# A Minibinder Against a Luteibacter Universal Stress Protein

The starting design is a 63-residue minibinder with three helices. It lays its first helix across a largely hydrophobic surface of a universal stress protein from Luteibacter, with its third helix adding support alongside. Every structure and binding effect described here is computed rather than measured.

Target sequence: MFERILILVDGSAASDRAVHVCMDAAAALGSHVYALNVISPLPSVNLLADYLEGNVCFTRVTSHARALLDAAKQAGKAAGVDVSTEYTFDRRPDTVVVARANAHGCDMVVVPGRGKDHPRAFLHDVARNVLMNGEVPVLVCP

Starting binder: GLSPLENMSEEEWSELFMELMAAIARLKERGASKEEILRAVDRMLRRYGVSFKSFEEAMREFQ

Predicted structure:
Amino acid sequence: MFERILILVDGSAASDRAVHVCMDAAAALGSHVYALNVISPLPSVNLLADYLEGNVCFTRVTSHARALLDAAKQAGKAAGVDVSTEYTFDRRPDTVVVARANAHGCDMVVVPGRGKDHPRAFLHDVARNVLMNGEVPVLVCP
Amino acid sequence: GLSPLENMSEEEWSELFMELMAAIARLKERGASKEEILRAVDRMLRRYGVSFKSFEEAMREFQ
């Protein structure tokens, strides 16, 4: 049990703490970590058009996601933990978390708790919805 | 936001938008050409009952 851990990474202070807790636990357990970032932009035709044309401003959004995931990967490396990463786009991070945990055979999910930088309902709903829709333990890191 | 396409709810537009962004990101990471990306977009639009022409018109209106 706890051979494969999914962690949701969002760049908040709670998320940074969650990453360190997750890597410490994974090192002790010999677990693989799957770090996930979900980007939830406001739907916009202009955003989509600019992304199709390869405009530099949307490279900033994916560069931010890559930087968050690279930091998680480095935290794993420092702890001797093997980390794989993914970012994707979705308005419902809880749905993606459940789907990815299932697809990768994760037996534990770590989510950041409430943070100043995130809507309360969004973060609260993620942990609750993962618990309601998943069959694996959920660790919420405040 | 409000749906830019006729007969599409805000919820449907939001879902389509996110699916398109995710697909484009995967294709760009793979090094796909713009032509490959546009073909994938067209296939996805058809799954939602949206013609590519209607999509192009919506994109021009919001430039």

On helix 1, the binder's Trp13 and Phe17 cover the target's stretch around Pro43, while Met18 and Met21 reach target Phe89. From helix 3, Phe55 and Met59 meet target Leu52. Each candidate makes replacements in the template, meaning the best binder so far.

## Helix 1 and the helices beside it

Q: Does Phe17→Gln favour or disfavour binding to the target?

A: It is predicted to favour binding. Phe17, on helix 1, covers target Pro41 through Ser44, Leu47 and Leu48; glutamine keeps only Leu48. The binder shifts, its Pro4 and Trp13 leaving target Val45 while Ile24, Ala25 and Met59 gain target Phe58, Tyr87 and Leu48, respectively. Removing the ring may allow a better seating. This candidate becomes the template.

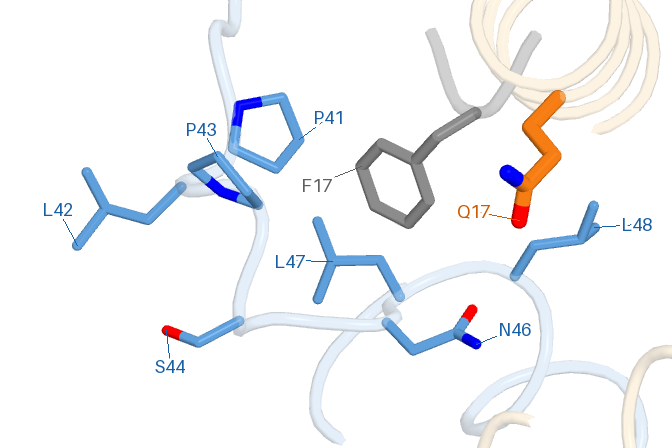
Phe17→Gln near target Pro41, Pro43 and Leu48, with the old side chain gray, the new one orange and target residues blue. Only one of the repeated predictions is pictured each time, with dashes for its possible hydrogen bonds; the text counts only contacts that most of the models share.

Q: Would Leu38→Val + Met59→Asn hurt the binder's grip?

A: Yes, predicted binding weakens greatly, and no reliable pose emerges. In the template, Leu38 on helix 2 only grazes target Leu52, whereas Met59 rests on target Leu48 and Ala49. Polar asparagine may suit that greasy patch poorly, though valine could also disturb the binder's own packing.

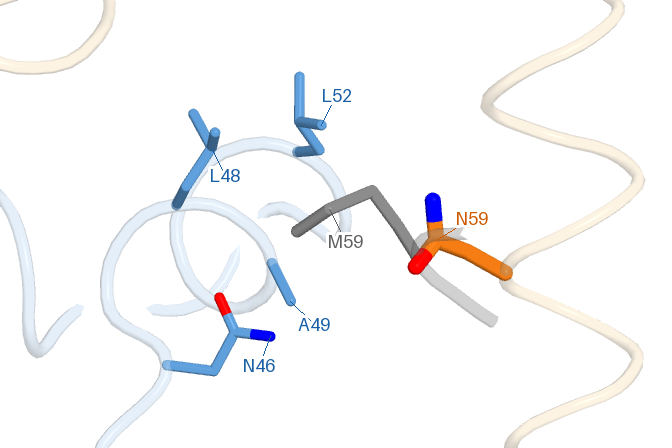
Met59→Asn, overlaid on the template's pose, beside target Leu48, Ala49 and Leu52.

Q: Is Met21→Ala + Gln63→Asn likely to strengthen binding?

A: No, it is predicted to weaken it severely, leaving the binder's placement uncertain. Met21 nestles among target Leu47, Leu48, Phe58 and Phe89, and the terminal Gln63 hydrogen-bonds to target Glu53. Alanine probably leaves a hollow and asparagine may fall short, but their effects cannot be separated.

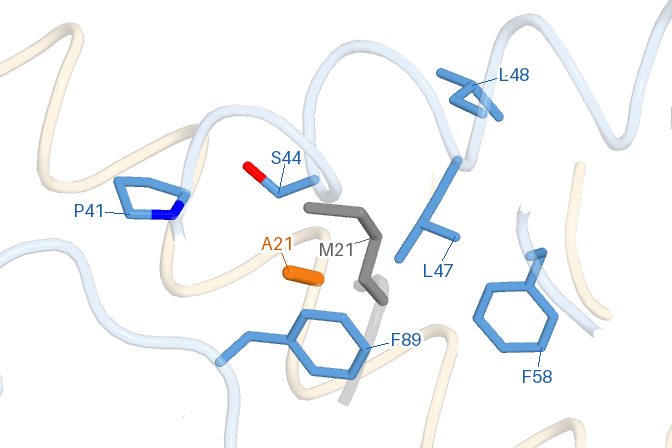
Met21→Ala among target Leu47, Leu48, Phe58 and Phe89.

Q: Does Glu11→Ala improve binding?

A: No, it makes computed binding worse. Glu11, on helix 1, forms a salt bridge with target Arg91 in the starting design but has no stable partner in the template. Alanine has none either, and binder Lys28 gains packing on target Tyr51. The contacts do not explain the loss.

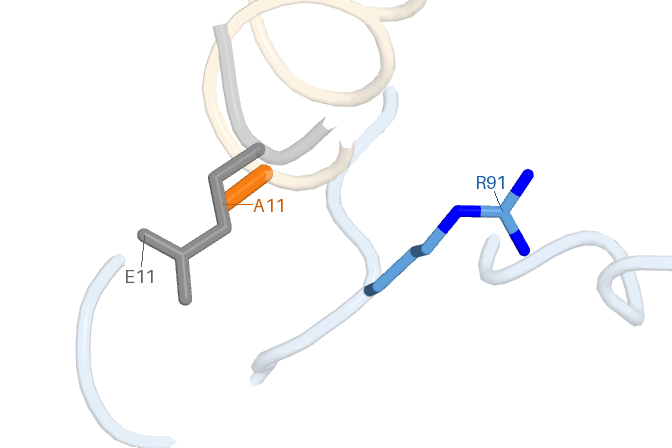
Glu11→Ala near target Arg91.

Q: Is it true that Ile24→Ser + Ala25→Gly would leave binding unaffected?

A: No, predicted binding drops sharply, with no dependable pose. These helix 1 positions face target aromatic rings: Ile24 meets Tyr51 and Phe58, and Ala25 meets Tyr87. Both replacements remove nonpolar surface, and flexible glycine may also loosen the helix.

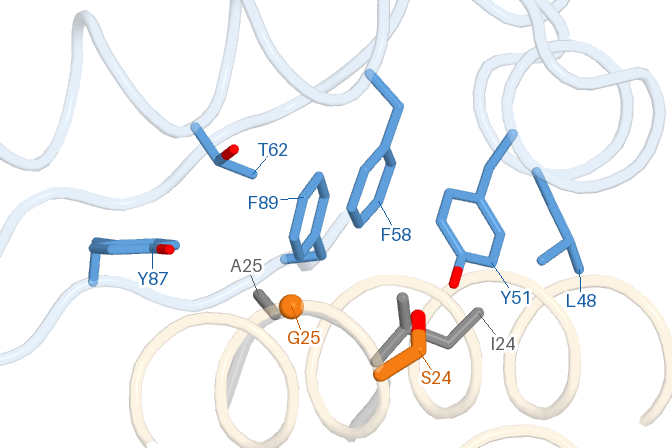
Ile24→Ser + Ala25→Gly, overlaid on the template's pose, facing target Tyr51, Phe58 and Tyr87.

Q: Does Met21→Lys + Ala25→Met + Ile37→Trp outperform the template?

A: No, it is predicted to bind far less well and cannot be placed reliably. Lysine would bring charge into the hydrophobic pocket that Met21 fills. The other replacements add bulk where Ala25 touches target Tyr87 and Ile37, on helix 2, touches target Tyr51. Any of them could be responsible.

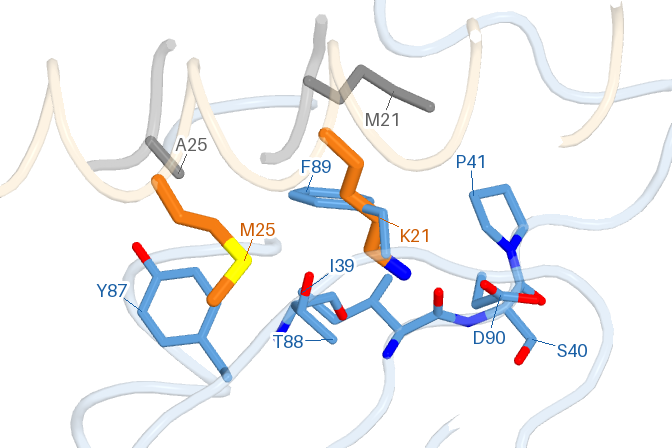
Met21→Lys + Ala25→Met, overlaid on the template's pose, near target Pro41, Tyr87 and Phe89.

## The target's strand and the neighbouring pocket

Q: Does Glu11→Tyr + Ala22→Met + Ala25→Gly favour or disfavour binding?

A: It strongly disfavours modelled binding, and the pose is unresolved. Along helix 1, Glu11 has no lasting target contact, Ala22 brushes the target's strand at Thr88 and Phe89, and Ala25 sits against its Tyr87. Both candidates with Gly25 fare badly, which casts suspicion on glycine without isolating it.

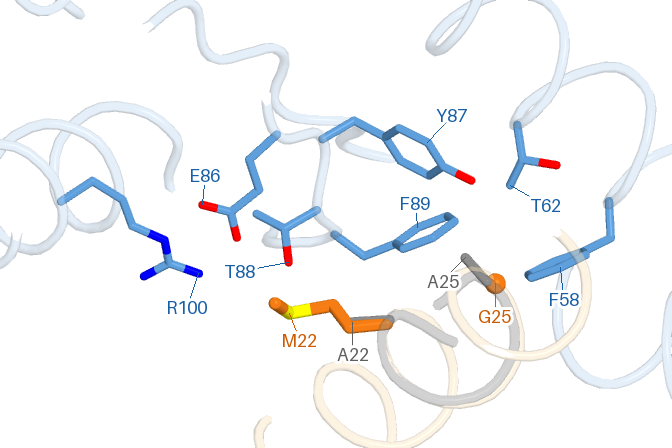
Ala22→Met + Ala25→Gly, overlaid on the template's pose, along target Tyr87, Thr88 and Phe89.

Q: Would Met18→Ile + Glu29→Val + Phe55→Ile hurt the binder's grip?

A: Yes, the predicted grip is much weaker, with no trustworthy placement. Met18 lies against target Pro41, Phe89, Asp90 and Arg91. Glu29, farther along helix 1, forms a salt bridge with target Arg66 and a hydrogen bond with Tyr87, while Phe55 covers target Leu48 and Leu52. Valine cannot make those polar bonds, and the isoleucines may lack reach; each one's share is unknown.

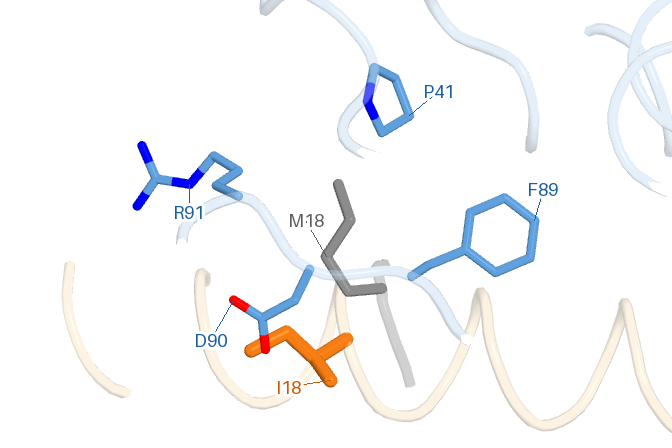
Met18→Ile, overlaid on the template's pose, beside target Pro41, Phe89, Asp90 and Arg91.

Q: Is Met21→Leu + Met59→Leu likely to strengthen binding?

A: Yes, stronger binding is predicted. Leu21 keeps methionine's contacts with target Leu47, Leu48, Phe58 and Phe89. Leu59 holds target Leu48 but gives up Ala49, and binder Phe55 loses target Leu52. The contacts alone do not explain the gain, though the less flexible leucine may cost less to fix in place. Both replacements enter the template.

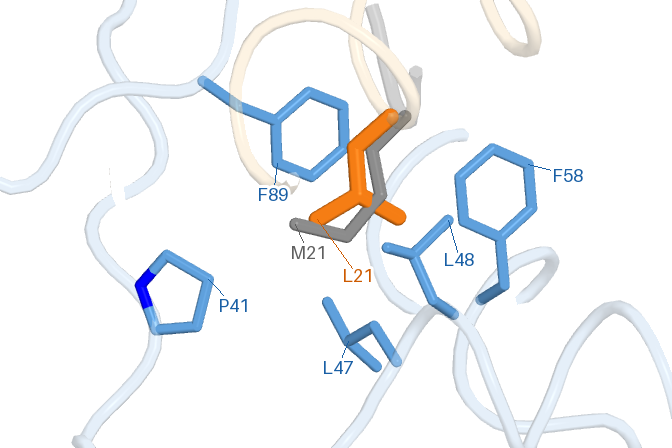
Met21→Leu among target Leu47, Leu48, Phe58 and Phe89.

Q: Does Ala22→Glu improve binding?

A: No, it makes predicted binding far worse, and no convincing pose remains. Ala22 lightly touches target Thr88 and Phe89. Glutamate may be too long for that gap, or may bury its charge without a partner.

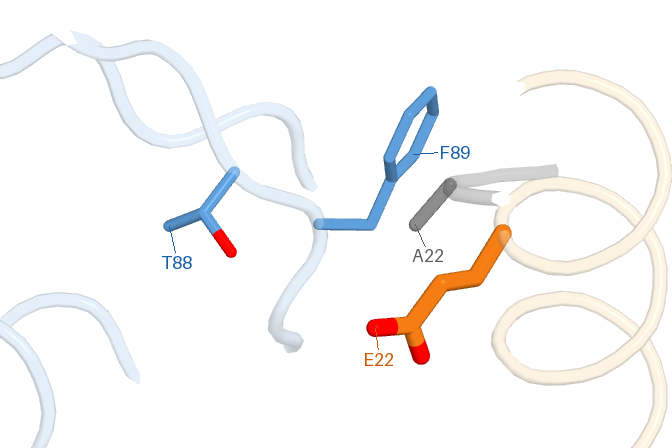
Ala22→Glu beside target Thr88 and Phe89.

Q: Is it true that Leu21→Tyr + Phe55→Tyr would leave binding unaffected?

A: No, computed binding falls steeply, and the binder's position becomes doubtful. Leu21 fills the pocket lined by target leucines and phenylalanines, and Phe55 leans on target Leu48. Tyrosine may overfill the first site or put an unsatisfied hydroxyl into either.

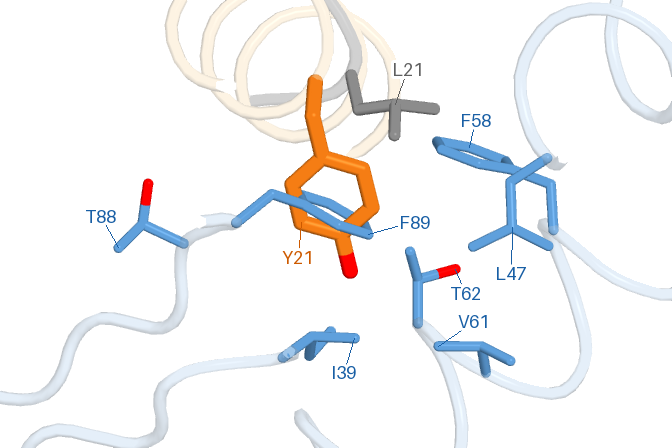
Leu21→Tyr, overlaid on the template's pose, near target Leu47, Phe58 and Phe89.

## Around target Leu48 and Arg91

Q: Does Ser14→Asp + Leu59→Lys outperform the template?

A: No, it underperforms in predicted binding. On helix 1, Asp14 trades serine's hydrogen bond to target Arg91 for packing and a salt bridge. Lys59, however, loses leucine's hold on target Leu48, and binder Phe55 moves from target Leu48 to Leu52. The lost packing may outweigh the new charge pair.

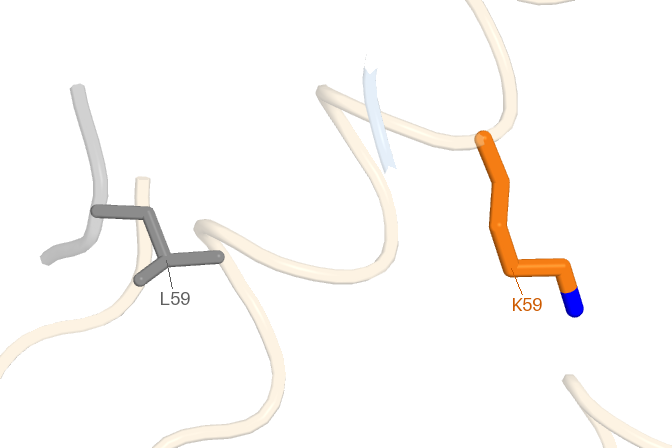
Leu59→Lys, with the template overlaid on the candidate's pose and no target residue near enough to draw.

Q: Would Leu59→Arg hurt the binder's grip?

A: Yes, it is expected to weaken binding. Arginine gives up target Leu48 and finds no steady partner. Binder Gln17 also loses target Leu48, while Phe55 gains target Leu52. This lone replacement supports the inference that a long, charged side chain suits position 59 poorly.

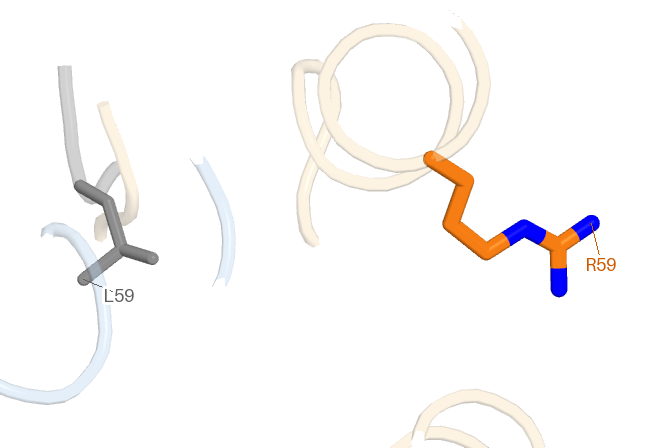
Leu59→Arg, with the template overlaid on the candidate's pose and no target residue within drawing range.

Q: Is Met18→Asn + Leu21→Met likely to strengthen binding?

A: No, much weaker binding is predicted, without a settled pose. Methionine already fills Leu21's pocket in earlier templates, so Asn18 is the likelier cause, although it is not tested alone. Short and polar, it probably cannot reproduce Met18's packing across target Pro41, Phe89, Asp90 and Arg91.

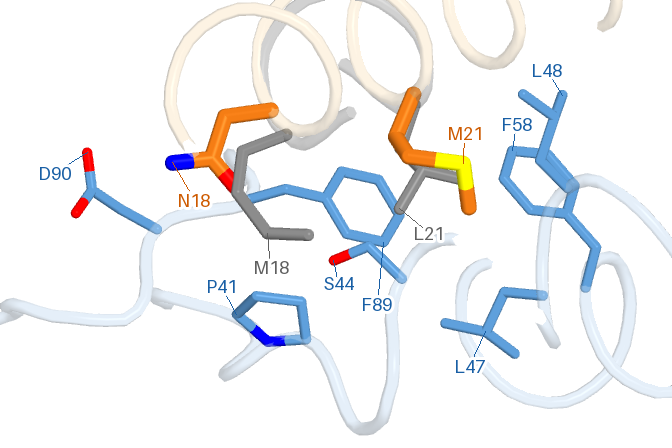
Met18→Asn + Leu21→Met near target Pro41, Leu48, Phe58 and Phe89.

Q: Does Tyr48→Arg + Leu59→Val improve binding?

A: Yes, modelled binding improves. The binder's position 48, on helix 2, makes no persistent target contact before or after. Val59 keeps target Leu48 and adds Ala49, plus a backbone hydrogen bond to target Asn46. Compact valine may let helix 3 settle closer, though Arg48 could contribute indirectly. Both are carried forward.

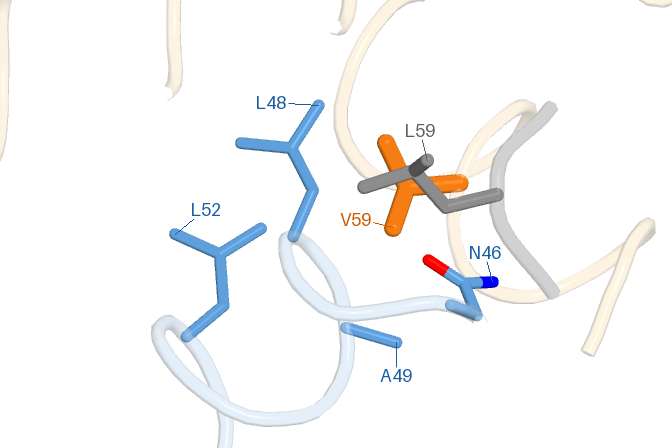
Leu59→Val beside target Asn46, Leu48, Ala49 and Leu52.

## The edges of the interface

Q: Is it true that Ala22→Asn + Arg60→Phe + Gln63→Arg would leave binding unaffected?

A: No, predicted binding rises. Where alanine only skims the target's strand, Asn22 packs against it and hydrogen-bonds to Thr88 and the Phe89 backbone. On helix 3, Phe60 exchanges arginine's salt bridge with target Glu53 for packing on target Ala49, Leu52 and Glu53. Arg63 takes over that bridge and rests on target Asn46, which glutamine hardly reaches. The credit cannot be divided, and all three join the template.

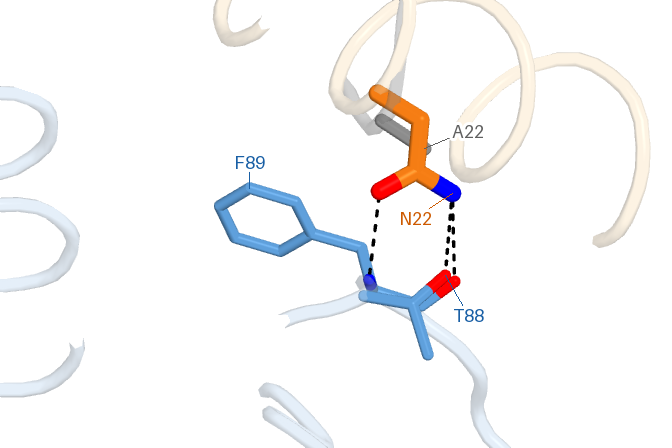
Ala22→Asn beside target Thr88 and Phe89.

Q: Does Glu15→Asp outperform the template?

A: No, they are predicted to bind about equally. Glu15, on helix 1, just grazes target Arg92, and the shorter aspartate keeps the charge without a stable contact, so little seems to be at stake. The template keeps Glu15.

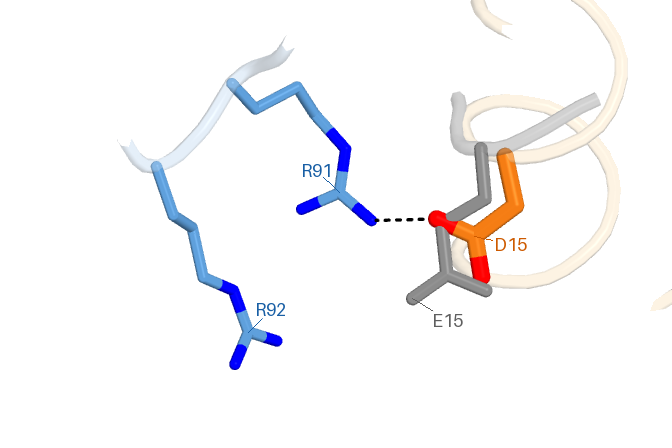
Glu15→Asp near target Arg91 and Arg92.

Q: Does Ser14→Leu + Val59→Leu favour or disfavour binding?

A: It does neither appreciably in the prediction. Leu14 packs against target Arg91, which serine now scarcely touches. Leu59 retains target Leu48 and Ala49 but loses the backbone bond to Asn46, and binder Phe60 slips off target Leu52. Gains and losses may cancel, and the template is unchanged.

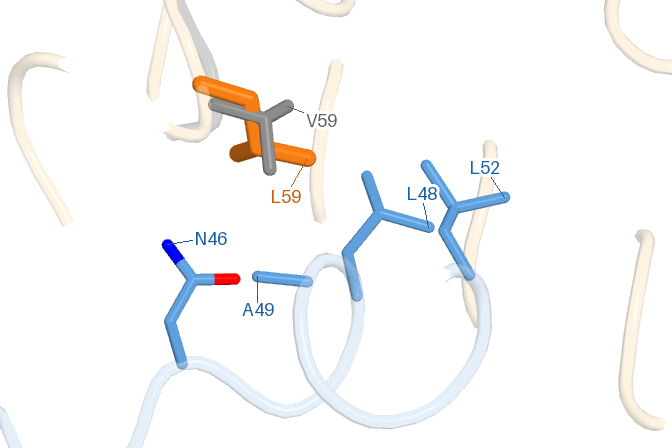
Val59→Leu beside target Asn46, Leu48, Ala49 and Leu52.

## The whole interface

The best design carries Phe17→Gln + Met21→Leu + Ala22→Asn + Tyr48→Arg + Met59→Val + Arg60→Phe + Gln63→Arg. It is predicted to bind far better than the starting design, and its interface is modelled with confidence.

Final binder: GLSPLENMSEEEWSELQMELLNAIARLKERGASKEEILRAVDRMLRRRGVSFKSFEEAVFEFR

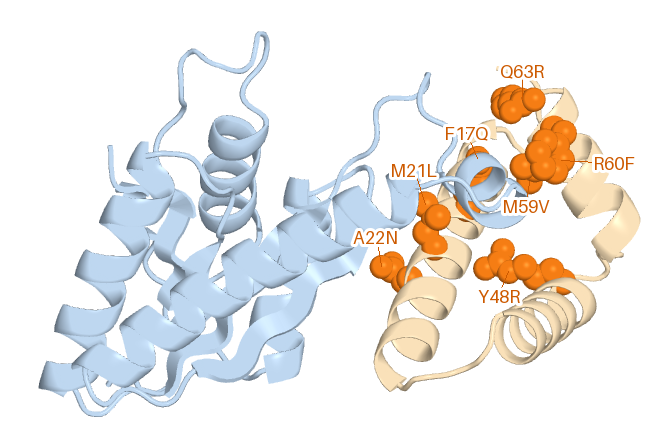
The final complex, with the target pale blue, the binder pale orange and side chains that differ from the start as orange spheres.

The predictions favour a hydrophobic centre on binder helix 1: Met18 against target Pro41 and Phe89, Leu21 in the pocket of target Leu47, Leu48, Phe58 and Phe89, and Ile24 and Ala25 against the target's aromatic rings. Glutamine is preferred to phenylalanine at position 17. Polar residues add specific bonds, with neutral Asn22 meeting the target's strand and Glu29 pairing with target Arg66 and Tyr87.

On helix 3, they favour nonpolar side chains over target Leu48, Ala49 and Leu52: Phe55, Phe60 and a compact residue such as valine at 59. Arg63 supplies a charged partner for target Glu53.

The clearest things to avoid in the binder, each tested alone, are glutamate at 22, arginine at 59 and alanine at 11. Combined replacements also caution, less decisively, against tiny, charged or bulky residues at 21, short polar ones at 18, 24 or 59, and glycine at 25.